# A minibinder on the surface of an RNA 2',3'-cyclic phosphodiesterase

The starting design is a 92-residue helical minibinder that rests its fourth and fifth helices against the RNA 2',3'-cyclic phosphodiesterase of Methanohalophilus. All structures and outcomes here come from computation, not from experiment.

Target sequence: MVRIFVAVELPVDFTQVIKEVQENFRELGKMKIVPAELVHVTLKFLGEVDEDKIAEITQSLENISCEPFTCLIKGVGIFPNAKRPRVLWLGIEGDFGPLYKQVEYYLEKEGFESDTREFTAHATIARIKHIPRSNMNQFASIVEETEDVEFGKFTVDNFRLKKSILTPEGPVYETLRQFNL

Starting design: MSRRERRRRRREGEPSAETLRLEREVERLIREARRDPGAVERVYRVMRRLFELYDGDYLGFIVFYLKARRAARRYGLREAAELLDALRRELQ

Computed backbone of the complex, before any changes:
Amino acid sequence: MVRIFVAVELPVDFTQVIKEVQENFRELGKMKIVPAELVHVTLKFLGEVDEDKIAEITQSLENISCEPFTCLIKGVGIFPNAKRPRVLWLGIEGDFGPLYKQVEYYLEKEGFESDTREFTAHATIARIKHIPRSNMNQFASIVEETEDVEFGKFTVDNFRLKKSILTPEGPVYETLRQFNL
Amino acid sequence: MSRRERRRRRREGEPSAETLRLEREVERLIREARRDPGAVERVYRVMRRLFELYDGDYLGFIVFYLKARRAARRYGLREAAELLDALRRELQ
Repeated sequence: MVRIFVAVELPVDFTQVIKEVQENFRELGKMKIVPAELVHVTLKFLGEVDEDKIAEITQSLENISCEPFTCLIKGVGIFPNAKRPRVLWLGIEGDFGPLYKQVEYYLEKEGFESDTREFTAHATIARIKHIPRSNMNQFASIVEETEDVEFGKFTVDNFRLKKSILTPEGPVYETLRQFNL
Repeated sequence: MSRRERRRRRREGEPSAETLRLEREVERLIREARRDPGAVERVYRVMRRLFELYDGDYLGFIVFYLKARRAARRYGLREAAELLDALRRELQ
């Protein structure tokens, strides 16, 4: 069994920007900071999958065909909300619809439950364990001050099937296959 | 640092020596703004020059903006923070 997911990576050019955003939050509470080099846009989490299924999943994803598109990385946000912050993320504006719909379509054929809810593109930069009440106002203020910042643009011209390996130092990601658009 | 080395660093995305000096000057001016009302206006002028030196390197400018904004917040400098935000929005 391996943990796998389908994702779009951010260009390495954004690593320093992501680190500077994360620095605004690092000391405000207990959280797991996503290494900036590993920040990505998840299209679909597949969970624990038998290794002998990977070839079939890969072949199914090879049928995906859509045009490359430009994205804007804009704003810092929180899931689910500021009263119970669990995930800190960067917003991604771009035409993910065609790509996302095909990922859902072909993976449903492989037995993965389809998600019909609206896809909201984002890149997780930290997972929040706890924000002390004494820091909550500052936390919310920083989110507010950065919610309209346009961090930059990039082009999505590929997506990847990725494996997640948990190590004592945190997760490690391995690209199983890159698919060019 | 030689002129050739400065040009190579800029092509590779590294800031020039002049850029680094101006970044340090902005940080110093933010710290001084508590005691010197004129420092905020000098921050404005230095920020506009940094924008020119970044010459389309938007990612470099955003990195610097984030650093400067954090410094202004740390020192409680509301006027400097508002100026930095206004300049960033002007460039977006």

On binder helix 4, L59, I62, V63 and L66 cover a patch around target F14, V17 and F151, while Y58 hydrogen-bonds to the backbone of target E150. Binder arginines pair with acidic target residues: R70 with E20, R69 and R73 with E145, and R88 and R89 with D148. Each variant is made from the best design so far, the incumbent, and compared with it.

## R88W

What happens when tryptophan replaces R88 on binder helix 5? The variant scores far below the incumbent. R88 forms a salt bridge with target D148, hydrogen-bonds to its backbone and lies against target V149. The variant cannot be placed reliably, plausibly because a bulky, neutral ring cannot reproduce that pairing.

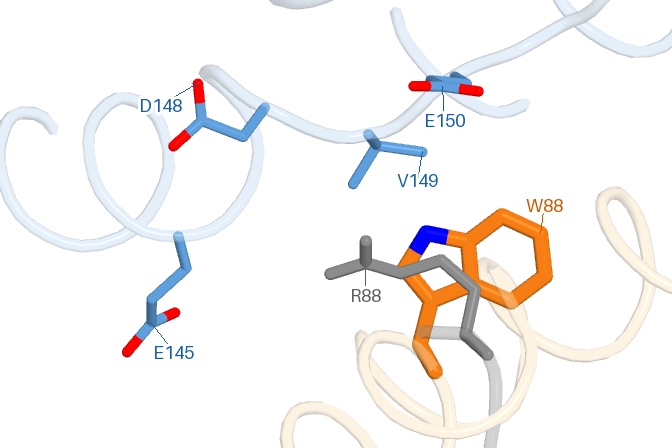
R88W beside target E145, D148, V149 and E150, with the old side chain gray, the new one orange and target residues blue. In every panel, a dashed line is a polar contact in that particular model; the discussion ignores those that don't recur across predictions.

## I62Y and Q92H

How does the binder fare with I62Y and Q92H together? The calculation strongly disfavors them and finds no dependable binding arrangement. In the incumbent, I62 sits against target V17 and F151, and the terminal Q92 hydrogen-bonds to the backbone of target E150. Tyrosine may crowd the hydrophobic patch, but either change could be responsible.

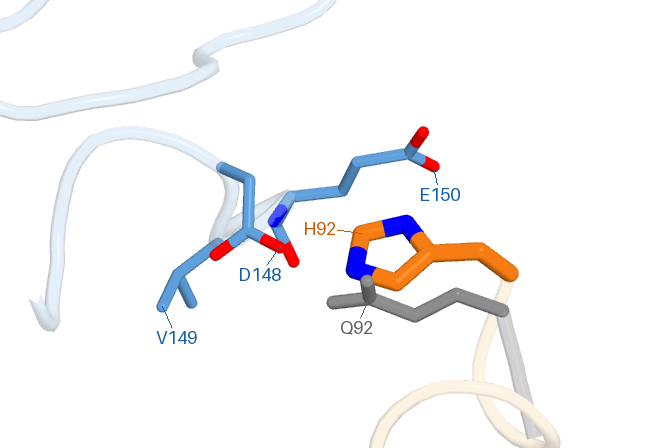
Q92H laid onto the earlier pose, near target D148, V149 and E150.

## Q92N

What does shortening the binder's last side chain with Q92N do? It is expected to hurt. Asparagine keeps the amide but loses the hydrogen bond and packing with target E150, and only grazes target D148, which suggests that reach matters. Elsewhere, binder L59 gains target V17, while Y58 and L66 lose target G152 and F151, respectively.

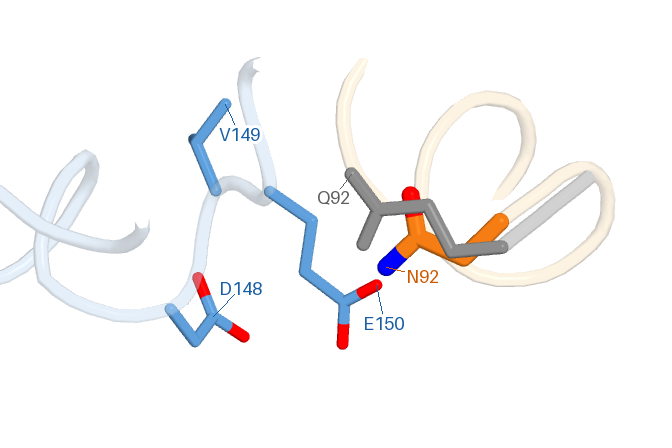
Q92N with target D148, V149 and E150.

## Y65S and R69V

Where do Y65S and R69V, both on binder helix 4, leave the design? It scores far below the incumbent, with no trustworthy placement. Y65 only brushes target V149, whereas R69 forms a salt bridge with target E145 that valine cannot make. The lost charge is a possible cause, though the changes are not separated.

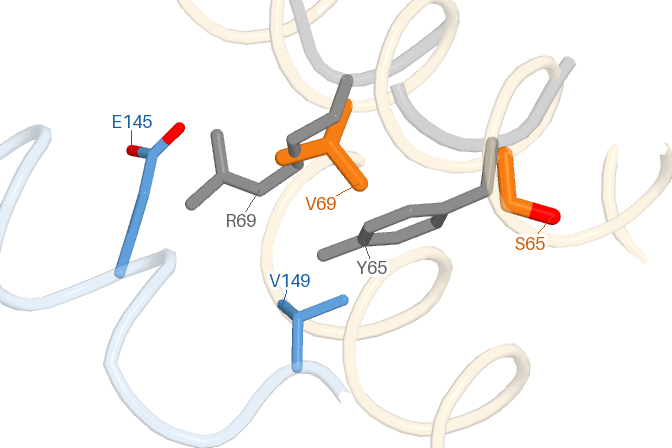
Y65S and R69V laid onto the earlier pose, near target E145 and V149.

## L59N and R89H

What follows from combining L59N and R89H in the binder? The pair is expected to hurt greatly. L59 originally covers target D13 and F14, and R89 pairs with target D148. The binder now shifts: N59 hydrogen-bonds to the backbone of target G111 and E113 and touches F112, while H89 meets target F79 and H122. Binder R88 also loses its hydrogen bond to target D148. Giving up both a hydrophobic contact and a charge pair may undermine the original site.

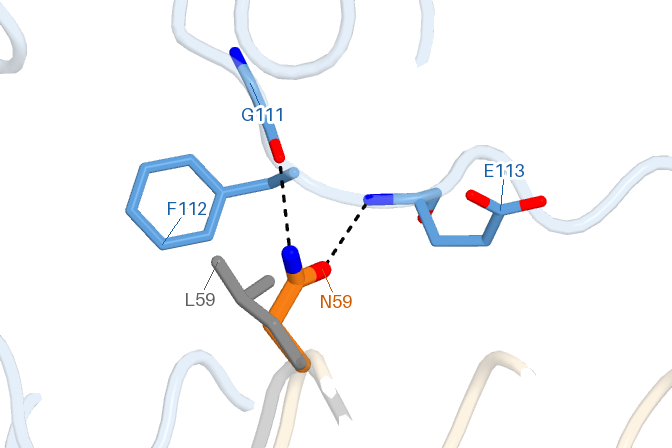
L59N with the old binder laid onto the new pose, near target G111, F112 and E113.

## E14R and Y58R

How does the binder respond to two more arginines, E14R and Y58R? It scores about level with the incumbent, which stays. Binder position 14, in a loop, has no lasting target contact either way. R58 gives up the tyrosine's contacts with target E150, F151 and G152, and binder R70 loses its hydrogen bonds. Gains elsewhere may compensate, including a hydrogen bond from binder R88 to the backbone of target E145.

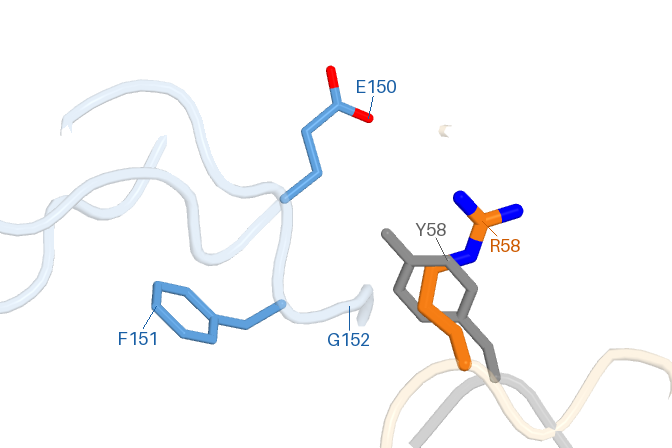
Y58R with target E150, F151 and G152.

## E23R and V63A

What is the effect of E23R on binder helix 2 with V63A on helix 4? The calculation favors this variant, and both changes are carried forward. Binder position 23 makes no persistent target contact before or after. V63 presses against target Q16, V17 and E20, which alanine only skims. Binder L59 gains target V17, while R70 loses its hydrogen bond to target N24. A smaller side chain may let the helix settle, or the added positive charge may suit this acidic surface; neither change can take sole credit.

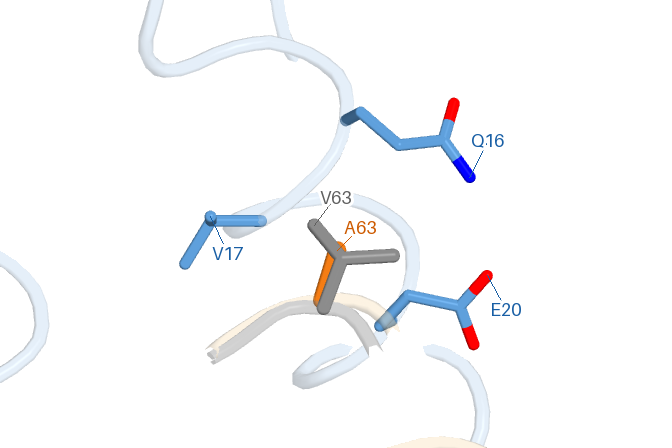
V63A with target Q16, V17 and E20.

## D85M

Does D85M on binder helix 5 make a difference? It scores below the new incumbent. Methionine reaches target E145, where aspartate has no steady partner. Binder L66 gains a backbone hydrogen bond to target N24 but leaves F151, Y58 leaves target G152, and R70 loses its hydrogen bond to the backbone of target E20. The gains apparently do not repay the losses.

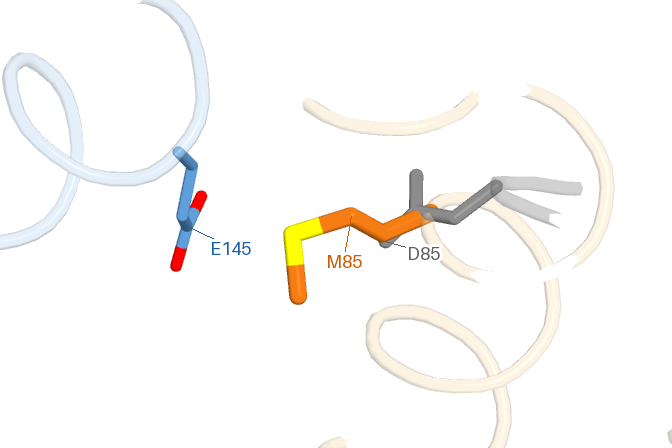
D85M with target E145.

## I62V

What comes of trimming one carbon from the binder with I62V? The change is disfavored by the calculation. Valine still touches target V17 and F151, but binder Y58 trades packing against target E150 and G152 for F151, and L59 loses target V17. Isoleucine's extra bulk may keep these neighbors in position.

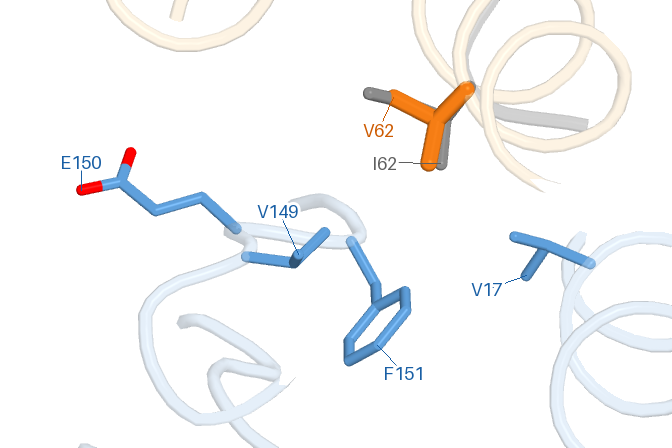
I62V with target V17, V149, E150 and F151.

## R70Y

How does R70Y on binder helix 4 compare? It scores far below the incumbent. R70 forms a salt bridge with target E20 and hydrogen-bonds to its backbone. Tyrosine keeps the packing against target E23 and N24 and finds a hydrogen bond to target E27, but this seems a poor exchange for the charge pair.

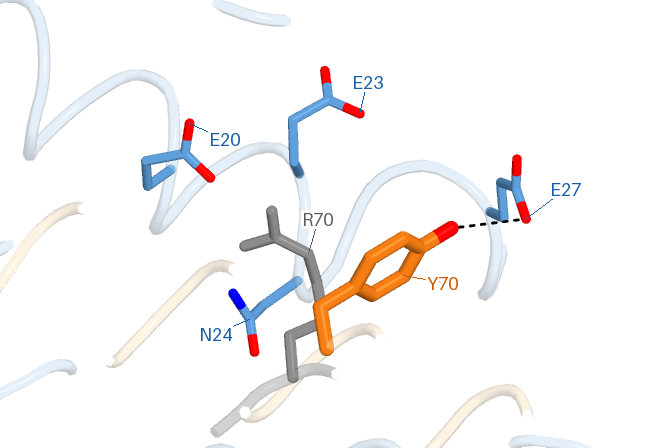
R70Y with target E20, E23, N24 and E27.

## A63S and R70H

What if the binder takes A63S and R70H at once? This is expected to hurt badly, and no clear docking emerges. Serine adds a polar group near target V17, while histidine, shorter than arginine and mostly neutral, is unlikely to keep the salt bridge to target E20. Their separate shares are unknown.

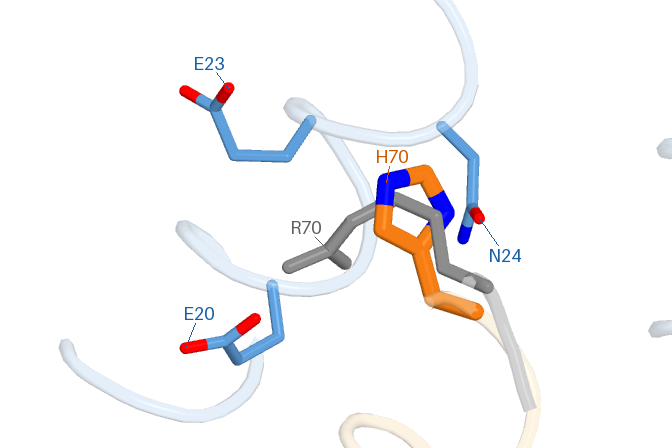
R70H laid onto the earlier pose, near target E20, E23 and N24.

## A63E

What does a negative charge do when introduced by A63E? The calculation heavily disfavors it and cannot settle where the binder sits. Binder A63 lightly touches target Q16, V17 and E20, so glutamate probably brings both crowding and repulsion from E20.

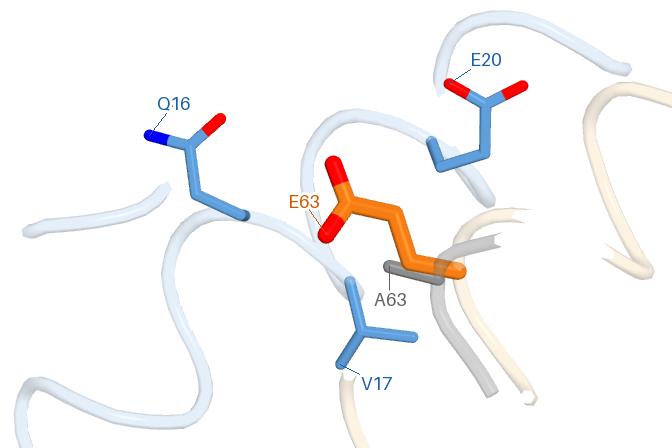
A63E with target Q16, V17 and E20.

## Y65F

How much does removing a binder hydroxyl with Y65F matter? The variant scores far below the incumbent. The faint contact with target V149 disappears, and binder Y58 stops packing against target E150. These small differences do not explain so large a drop.

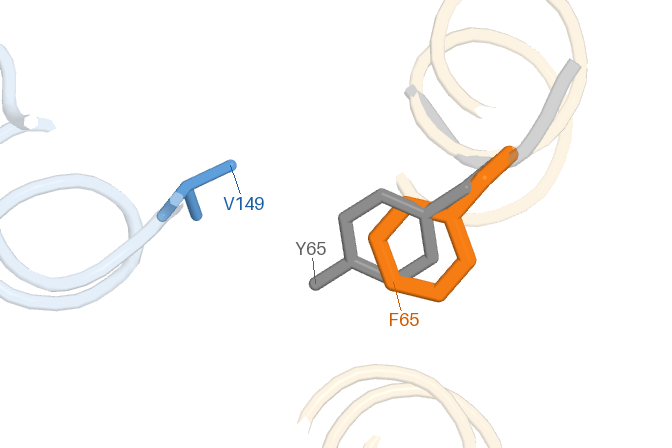
Y65F with target V149.

## R70W

How does the binder do with the larger ring of R70W? It is strongly disfavored by the calculation. Tryptophan retains only the packing against target N24, losing target E20 and E23, and binder Y58 loses its packing with target E150. As with tyrosine and histidine, the likely problem is the missing long, positive side chain.

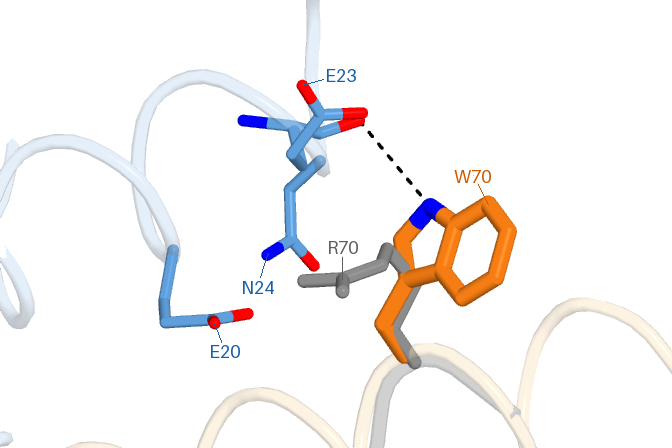
R70W with target E20, E23 and N24.

## L59I

What results from moving a side-chain branch with L59I? The change is expected to help, and the variant becomes the incumbent. Isoleucine covers the same target residues, D13, F14 and V17. The gains lie elsewhere: binder Y58 packs against target F151, A63 against target Q16, and R70 recovers its hydrogen bond to target N24. The new shape may seat the whole helix better.

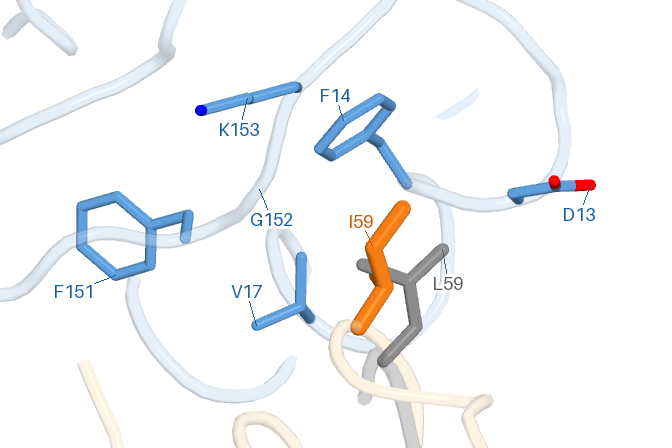
L59I with target D13, F14, V17, F151, G152 and K153.

## R69H

What does R69H on binder helix 4 bring? It scores far below the incumbent. R69 lies against target E145 and forms a salt bridge with it. With histidine, the binder adopts a different position, in which H69 merely grazes target E113. This suggests that the salt bridge helps locate the helix.

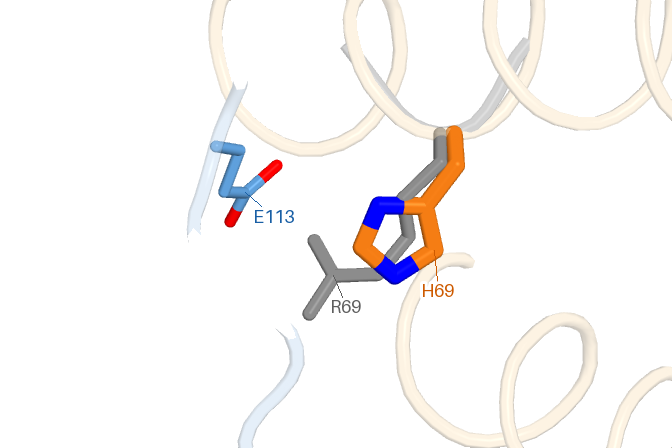
R69H with the old binder laid onto the new pose, near target E113.

## The final design

The best design carries E23R, V63A and L59I. It scores far above the starting design, and its interface is predicted with confidence.

Final sequence: MSRRERRRRRREGEPSAETLRLRREVERLIREARRDPGAVERVYRVMRRLFELYDGDYIGFIAFYLKARRAARRYGLREAAELLDALRRELQ

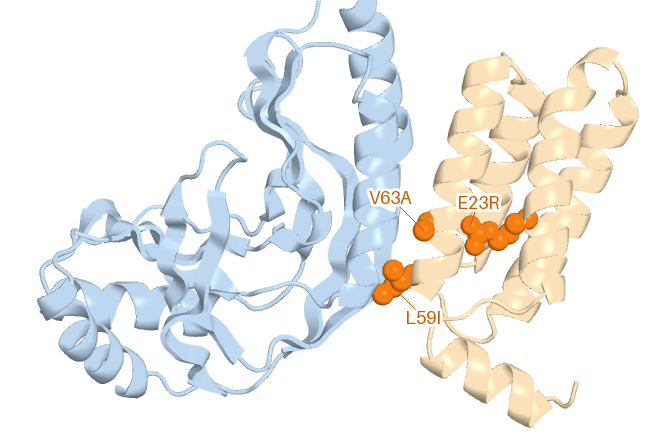
The final complex, with the target pale blue, the binder pale orange and the side chains that differ from the start as orange spheres.

## What this target wants

The predictions favor a helix with a closely fitted hydrophobic face over target F14, V17 and F151. That means isoleucine at binder positions 59 and 62, with L66 alongside, and a small, uncharged residue at 63, although alanine's benefit is seen only together with E23R.

Around that face, they favor long, positive side chains: binder R70 for target E20, R69 for target E145 and R88 for target D148. Binder R73 and R89 add further salt bridges but are never changed alone. Glutamine is preferred to asparagine at binder position 92, where it reaches target E150, and tyrosine to phenylalanine at 65, for unclear reasons. Binder Y58 appears more replaceable.

The predictions argue against rings in place of binder R69, R70 or R88, an acid at 63, methionine at 85, and shorter side chains at 62 or 92.